Student: Which surface does this minibinder cover on its target, the lysidine-tRNA(Ile) synthetase C-terminal domain-containing protein from Bacteroidota?

Target: MFVDENALQFPLILRTKQNGDKFIPLGMKGFKKISDYFIDEKVPLHLKSDIPILVNGNGEVIWIAGMRQDNRYKLTKATKKVAIFELENY

Starting binder: MKIPFKPNPKGGNRNRIFESIIDKNGNETVREYSRSDDGPVAAEFDDDDDDSFHLTIGRLPDGTTLRIILILDRKGRKRVFVLVFSFRRL

This is the structural model for those sequences.
């Protein structure tokens, strides 16, 4: 997953889902609650509390690890330096 | 040097979190987060929820690769995530 470095506000946060968490899934224009996203993706209940959520220093969700990037964090033509975030296991 | 991390008296630490930092010369440093004010990443555990985690990740020097190894204990079942953070110029 690639993000324009200029979009990042450090420190970043890596955490479990919290109530009311929302993001704009890549390719979409509107917010979706992460709880609703997990339902739509058929995530088993016992896995929902395991999935790491990457959050920008401004409080915006960047990435549901290994699943979906927030559309606000996609690269642009002006991007010169990228942050690379990867999930290496299953 | 390990500074004693005061565990939550009610729950203890169910999650184990390691960082691996590889600098631009390929030198690797690995440590476990039990207590840290010395590294680019700090861990905070919610004392009231053993299944949650909350990490902060600081800006890294150029050419550095950070791996966060999350070992999550879910009622005796272990889940492992390895998240990799790196930066590259386009």
């Amino acid at each position: 997953m690639f993000v324009d470095e200029n979009a990042l506000q450090f420190p970043l946060i890596l955490r479990t889902k919290q109530n009311g968490d929302k993001f704009i899934p890549l390719g979409m224009k509107g917010f979706k609650k992460i709880s609703d996203y997990f339902i739509d993706e058929k995530v088993p209940l016992h896995l929902k509390s395991d999935i790491p959520i990457l959050v920008n220093g401004n409080g915006e969700v960047i990435w549901i690890a290994g699943m979906r990037q927030d559309n606000r964090y996609k690269l642009t033509k002006a991007t010169k330096k990228v942050a690379i975030f990867e999930l290496e296991n299953y | 040097m390990k500074i004693p991390f005061k565990p939550n008296p009610k729950g203890g630490n169910r999650n184990r979190i390691f960082e691996s930092i590889i600098d631009k010369n390929g030198n690797e440093t690995v440590r476990e987060y039990s207590r840290s004010d010395d590294g680019p990443v700090a861990a905070e555990f919610d004392d009231d929820d053993d299944d949650s985690f909350h990490l902060t990740i600081g800006r890294l020097p150029d050419g550095t690769t950070l791996r966060i190894i999350l070992i999550l204990d879910r009622k005796g079942r272990k889940r492992v995530f390895v998240l990799v953070f790196s930066f590259r110029r386009l």

Tutor: It pairs with target strands at L12–L14 and V82–E88, covering nonpolar side chains such as L14 and P52, with charged E5, D50 and K81 nearby. All structures and outcomes here are computed predictions, plausible but unmeasured. Each trial makes substitutions in the template, the best binder so far.

Student: Binder R59 forms a salt bridge with target E5 and touches F10, while binder F85 meets target L54 and F85. Does R59H+F85D favour or disfavour binding?

Tutor: It strongly disfavours predicted binding, and no reliable pose emerges. Burying aspartate's charge among nonpolar residues is a likely cause, though the substitutions are not separated.

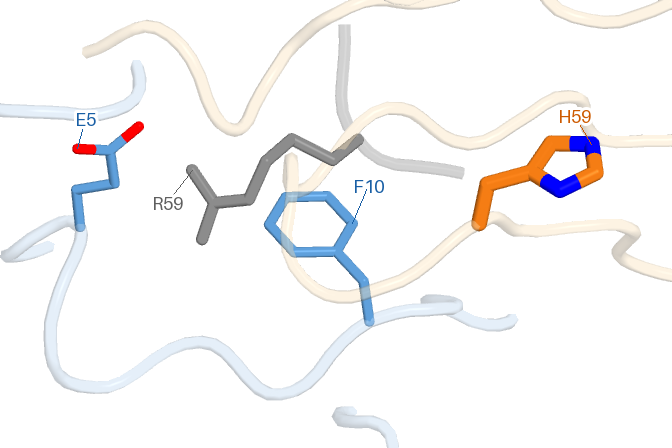
R59H overlaid on the template's pose, with the old side chain gray, the new one orange, and target E5 and F10 blue. Dashes in these pictures mark polar contacts in a single prediction; the discussion ignores those that don't recur across predictions.

Student: L55 lies against target L14, and R74 pairs with target D50. Does L55Q+R74K hold on more tightly?

Tutor: Seemingly not; its modelled grip loosens. K74 keeps the salt bridge and hydrogen-bonds to target S49, while Q55 retains only the backbone bond to L14. Lost nonpolar contact may be responsible, but either change could contribute.

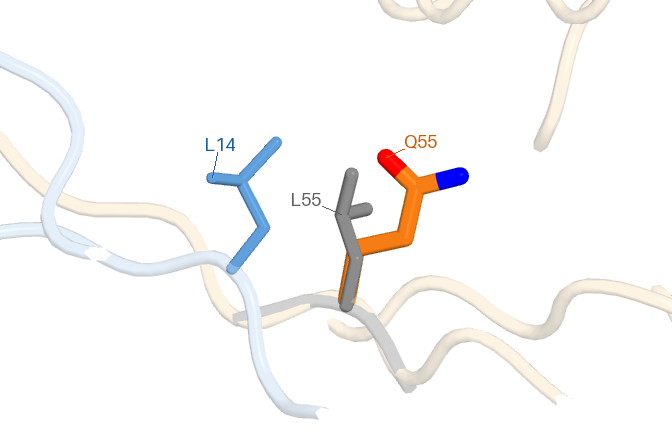
L55Q beside target L14.

Student: Binder F85 contacts target L54 and F85. Does F85I bind more tightly than the template?

Tutor: No, about as tightly, by prediction. Isoleucine loses target L54 but still reaches target F85, suggesting a smaller hydrophobic residue suffices.

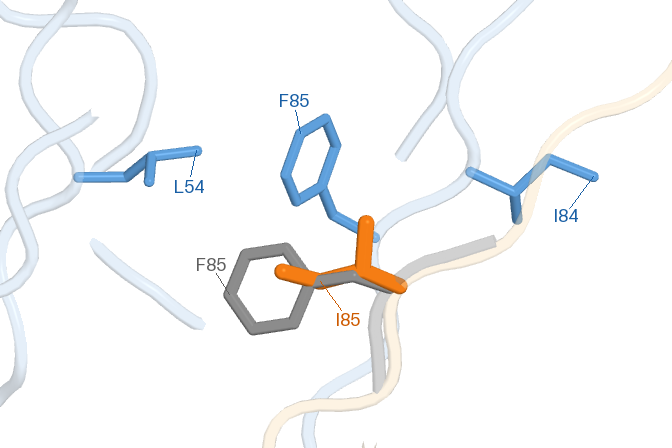
F85I with target L54, I84 and F85.

Student: F53 covers target L14, R15, T16 and P52, with a backbone bond to T16. Is F53S a good or bad idea?

Tutor: Neither, really; computed binding holds steady. Serine only grazes target R15. Binder L83 picks up target W63, but the contacts do not clearly explain why the loss costs so little.

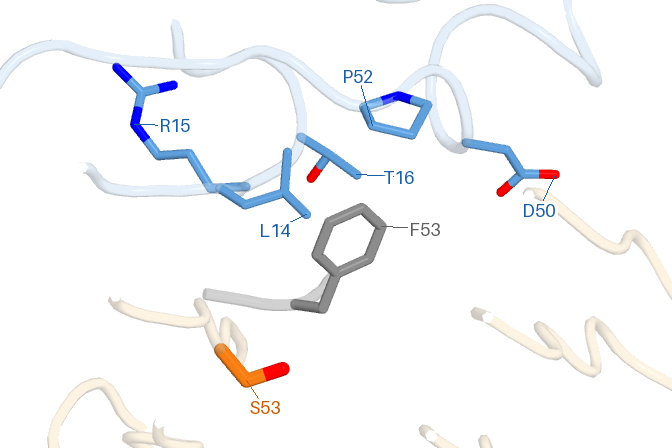
F53S near target L14, R15, T16 and P52.

Student: R88 bonds to target V82's backbone and rests against I84. Does R88K raise, lower or preserve binding?

Tutor: It is predicted to preserve it. Lysine makes the same contacts, presumably because it is also long and positive.

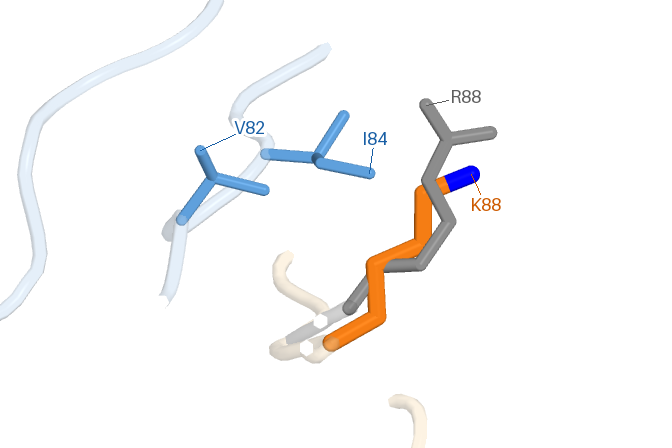
R88K with target V82 and I84.

Student: F53 spans target L14–T16 and P52, whereas R89 only brushes target K80 and K81. Does F53M+R89A favour binding or disfavour it?

Tutor: Neither, in the model. Methionine keeps those contacts except P52, and alanine stays peripheral, so probably little of importance changes.

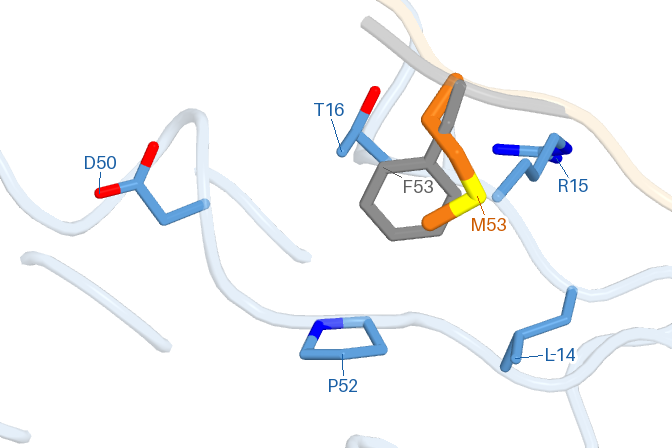
F53M near target L14, R15, T16 and P52.

Student: S86 bonds to target I84's backbone. L90 touches target T79, K80 and V82, with a backbone bond to K80. Does S86A+L90Q hold on more tightly?

Tutor: Seemingly not; its predicted grip stays similar. A86 keeps its bond, but Q90 merely skims target K81, and binder R88 loses its bond to target V82. This end of the binder can apparently fray at little cost.

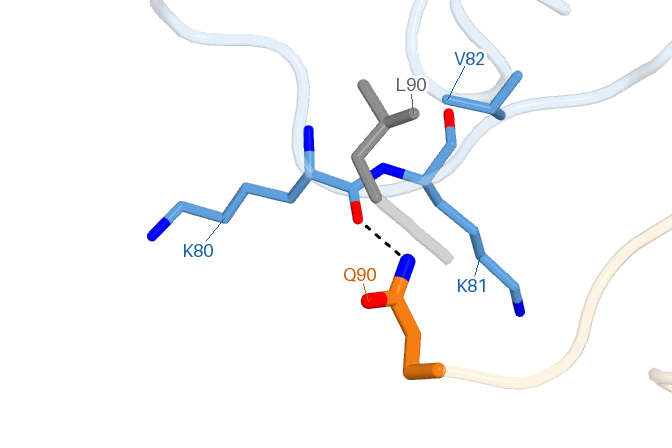
L90Q, with the old binder overlaid on the new pose, near target K80, K81 and V82.

Student: F87 sits against target E5, F10 and A83. Does F87Y bind more tightly than the template, still our starting design?

Tutor: Yes, it is predicted to bind more tightly, and it becomes the template. Tyrosine contacts target E5, K81 and A83, and its hydroxyl plausibly suits that charged border. Elsewhere, binder V80 gains a backbone bond to target Y90, though that also appears with F85I, without benefit.

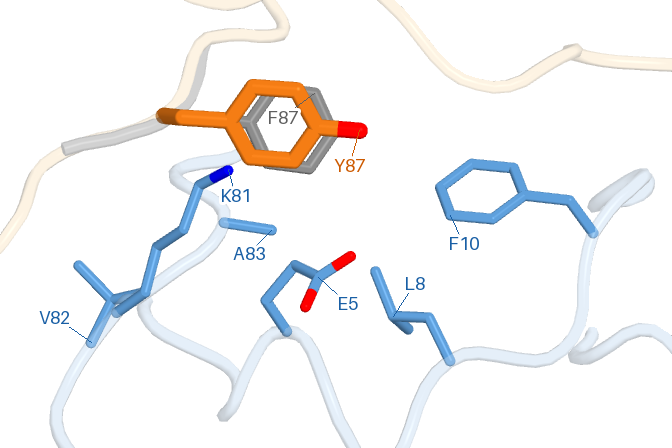
F87Y among target E5, F10, K81 and A83.

Student: F81 now touches target D50, L87 and N89. Is F81W a good or bad idea?

Tutor: Neither; expected binding holds steady. Tryptophan hydrogen-bonds to target D50's backbone and meets P52, L87 and N89, yet the larger ring seems to bring no net advantage.

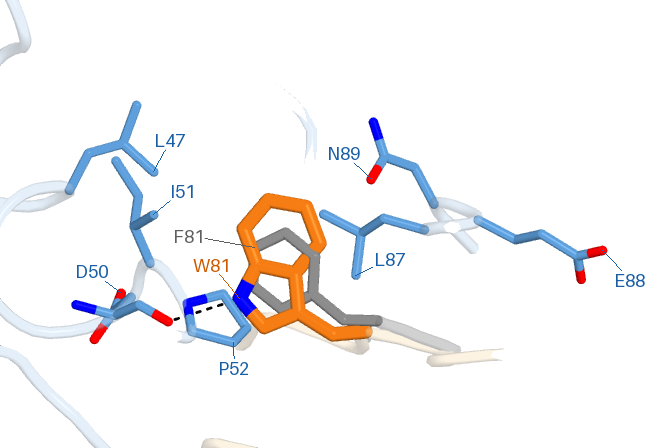
F81W with target D50, P52, L87 and N89.

Student: R77 hardly reaches target H46, and L83 nestles against target L14 and W63. Does R77Y+L83I raise, lower or preserve binding?

Tutor: It preserves computed binding. Y77 hydrogen-bonds to target D50, and I83 keeps both nonpolar partners. Bonds to target S49 and Y90 disappear elsewhere, perhaps offsetting any gain.

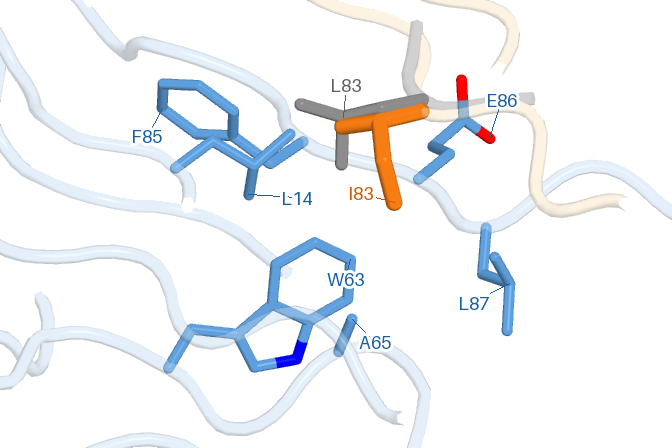
L83I with target L14, W63, F85 and L87.

Student: T56 only skirts target P11 and L12. Does T56I favour or disfavour binding?

Tutor: It is predicted to do neither. Isoleucine settles against target P11, but that added contact may be too small to matter.

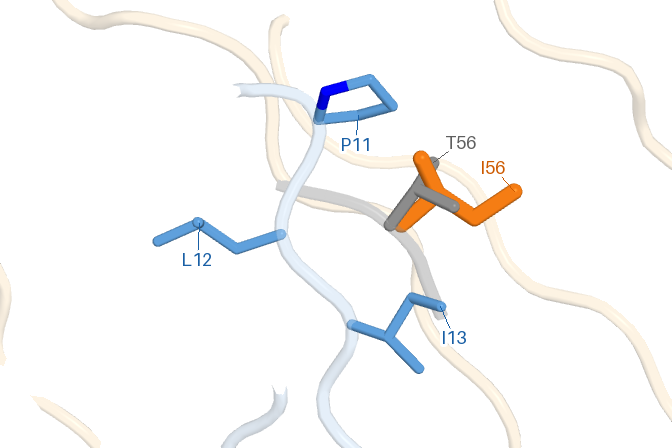
T56I beside target P11, L12 and I13.

Student: S86 has its backbone bond to target I84. Does S86D hold on more tightly?

Tutor: Seemingly not; its computed grip loosens. That bond survives, but hydrogen bonds to target T16, S49 and Y90 are lost, and binder R59 and D62 sit near like charges, target K81 and E5. Since alanine is tolerated here, I suspect the negative charge, possibly repelled by target E86.

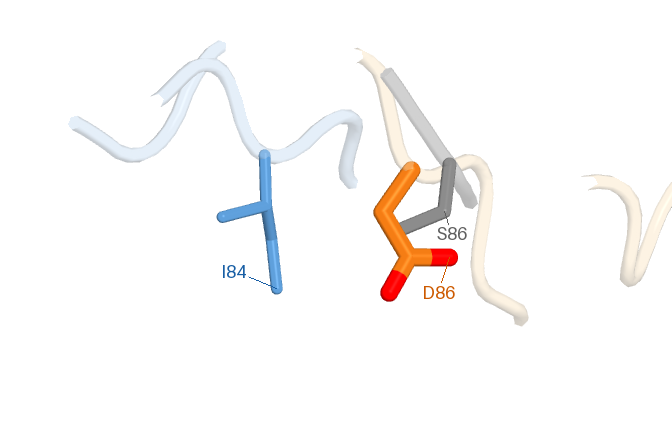
S86D beside target I84.

Student: R59 pairs with target E5 and leans on F10. Does R59P bind more tightly than the template?

Tutor: No, about as tightly, in the model. Proline keeps the F10 contact, so the salt bridge looks dispensable. That points toward F85D as the problem in the first trial, without proving it.

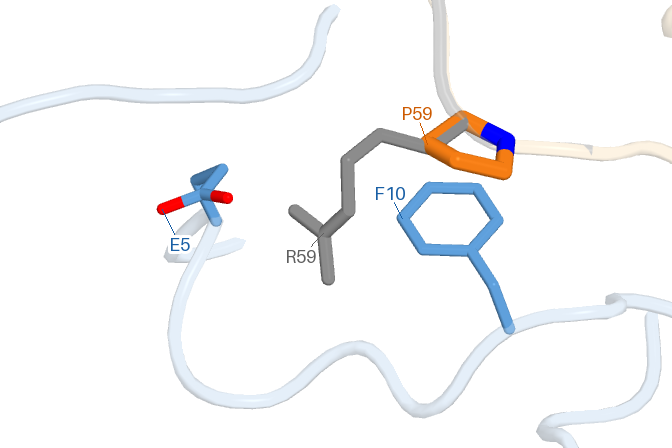
R59P with target E5 and F10.

Student: F81 contacts target D50, L87 and N89, and V84 bonds to target E86's backbone. Is F81L+V84T a good or bad idea?

Tutor: A good idea: predicted affinity rises, and this becomes the template, retaining F87Y. L81 meets target P52 and N89, and T84 keeps the backbone bond. Binder F85 gains target A83, while binder R67 loses its salt bridge to target E88. Leucine may fit more easily, and threonine suits strands while adding polarity, but neither can be credited alone.

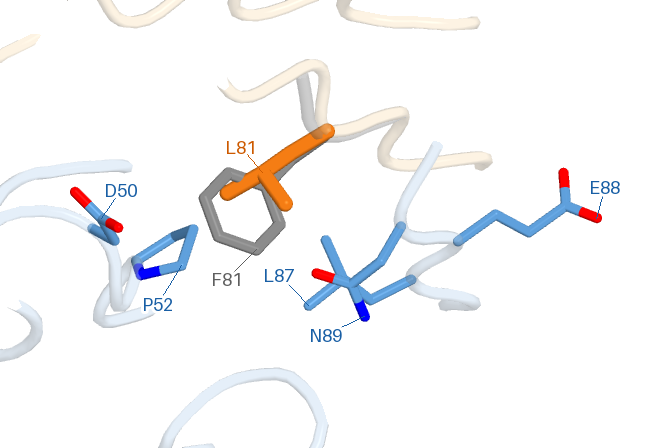
F81L with target D50, P52, L87 and N89.

Student: D62 forms a salt bridge with target K81, and S86 bonds to target I84. Does D62E+S86R raise, lower or preserve binding?

Tutor: It preserves modelled binding. E62 keeps the bridge and lies against K81. R86 keeps its bond, adding side-chain contact with target I84 and a salt bridge to E86. Such charge pairs may barely repay the cost of shedding water.

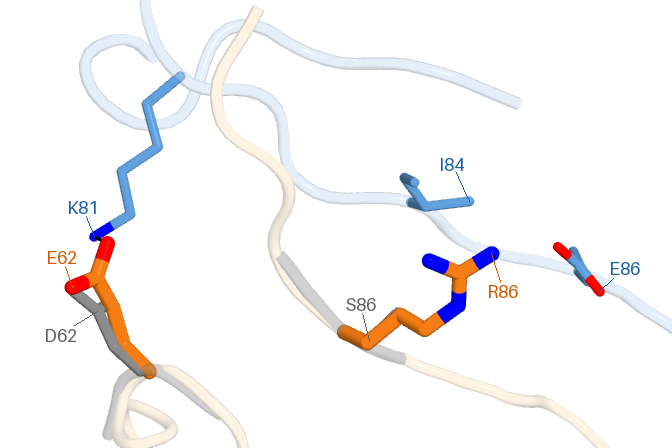
D62E+S86R with target K81, I84 and E86.

Student: G58 scarcely contacts target F10, and S86 again pairs with target I84. Does G58K+S86R favour or disfavour binding?

Tutor: Neither, by prediction. K58 hardly engages F10, and R86 again bridges to target E86, which suggests that pairing adds little.

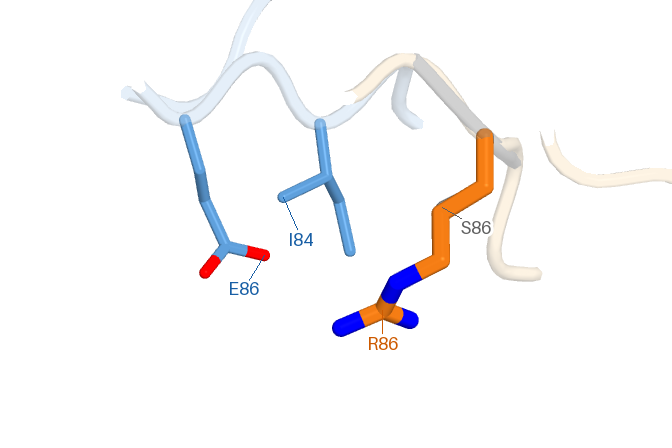
S86R with target I84 and E86.

Student: Which design comes out best overall?

Tutor: The one carrying F81L+V84T+F87Y, predicted to bind far better than the start.

Its sequence: MKIPFKPNPKGGNRNRIFESIIDKNGNETVREYSRSDDGPVAAEFDDDDDDSFHLTIGRLPDGTTLRIILILDRKGRKRVLVLTFSYRRL

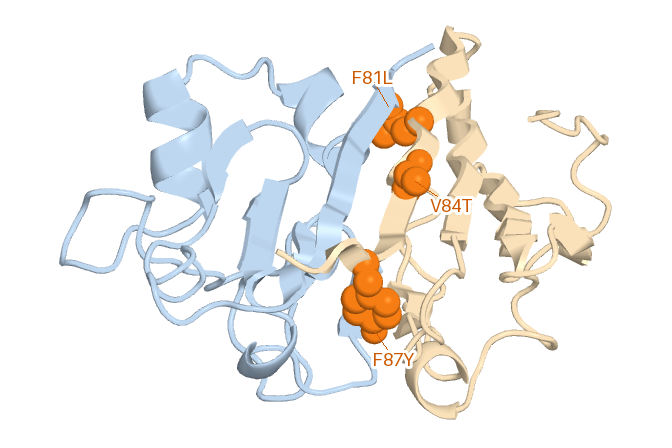
The final complex, with the target pale blue, the binder pale orange, and side chains changed from the start as orange spheres.

Student: So what does this target want from a binder?

Tutor: The predictions favour backbone pairing along both target strands, through binder positions 53–57 and 80–88. They favour nonpolar side chains at binder 55 against target L14, at 83 against L14 and W63, and at 85 against target F85. Tyrosine suits binder 87, between target E5 and K81, and leucine at 81 works together with threonine at 84. Binder arginines surround target D50 in the best model, though their individual value is unclear.

Binder positions 53, 59 and 90 tolerate considerable change, and extra bulk at 81 or a salt bridge from 86 brings no computed gain. The predictions argue against aspartate at 86 and, less certainly because they come paired with other substitutions, against aspartate at 85 and glutamine at 55.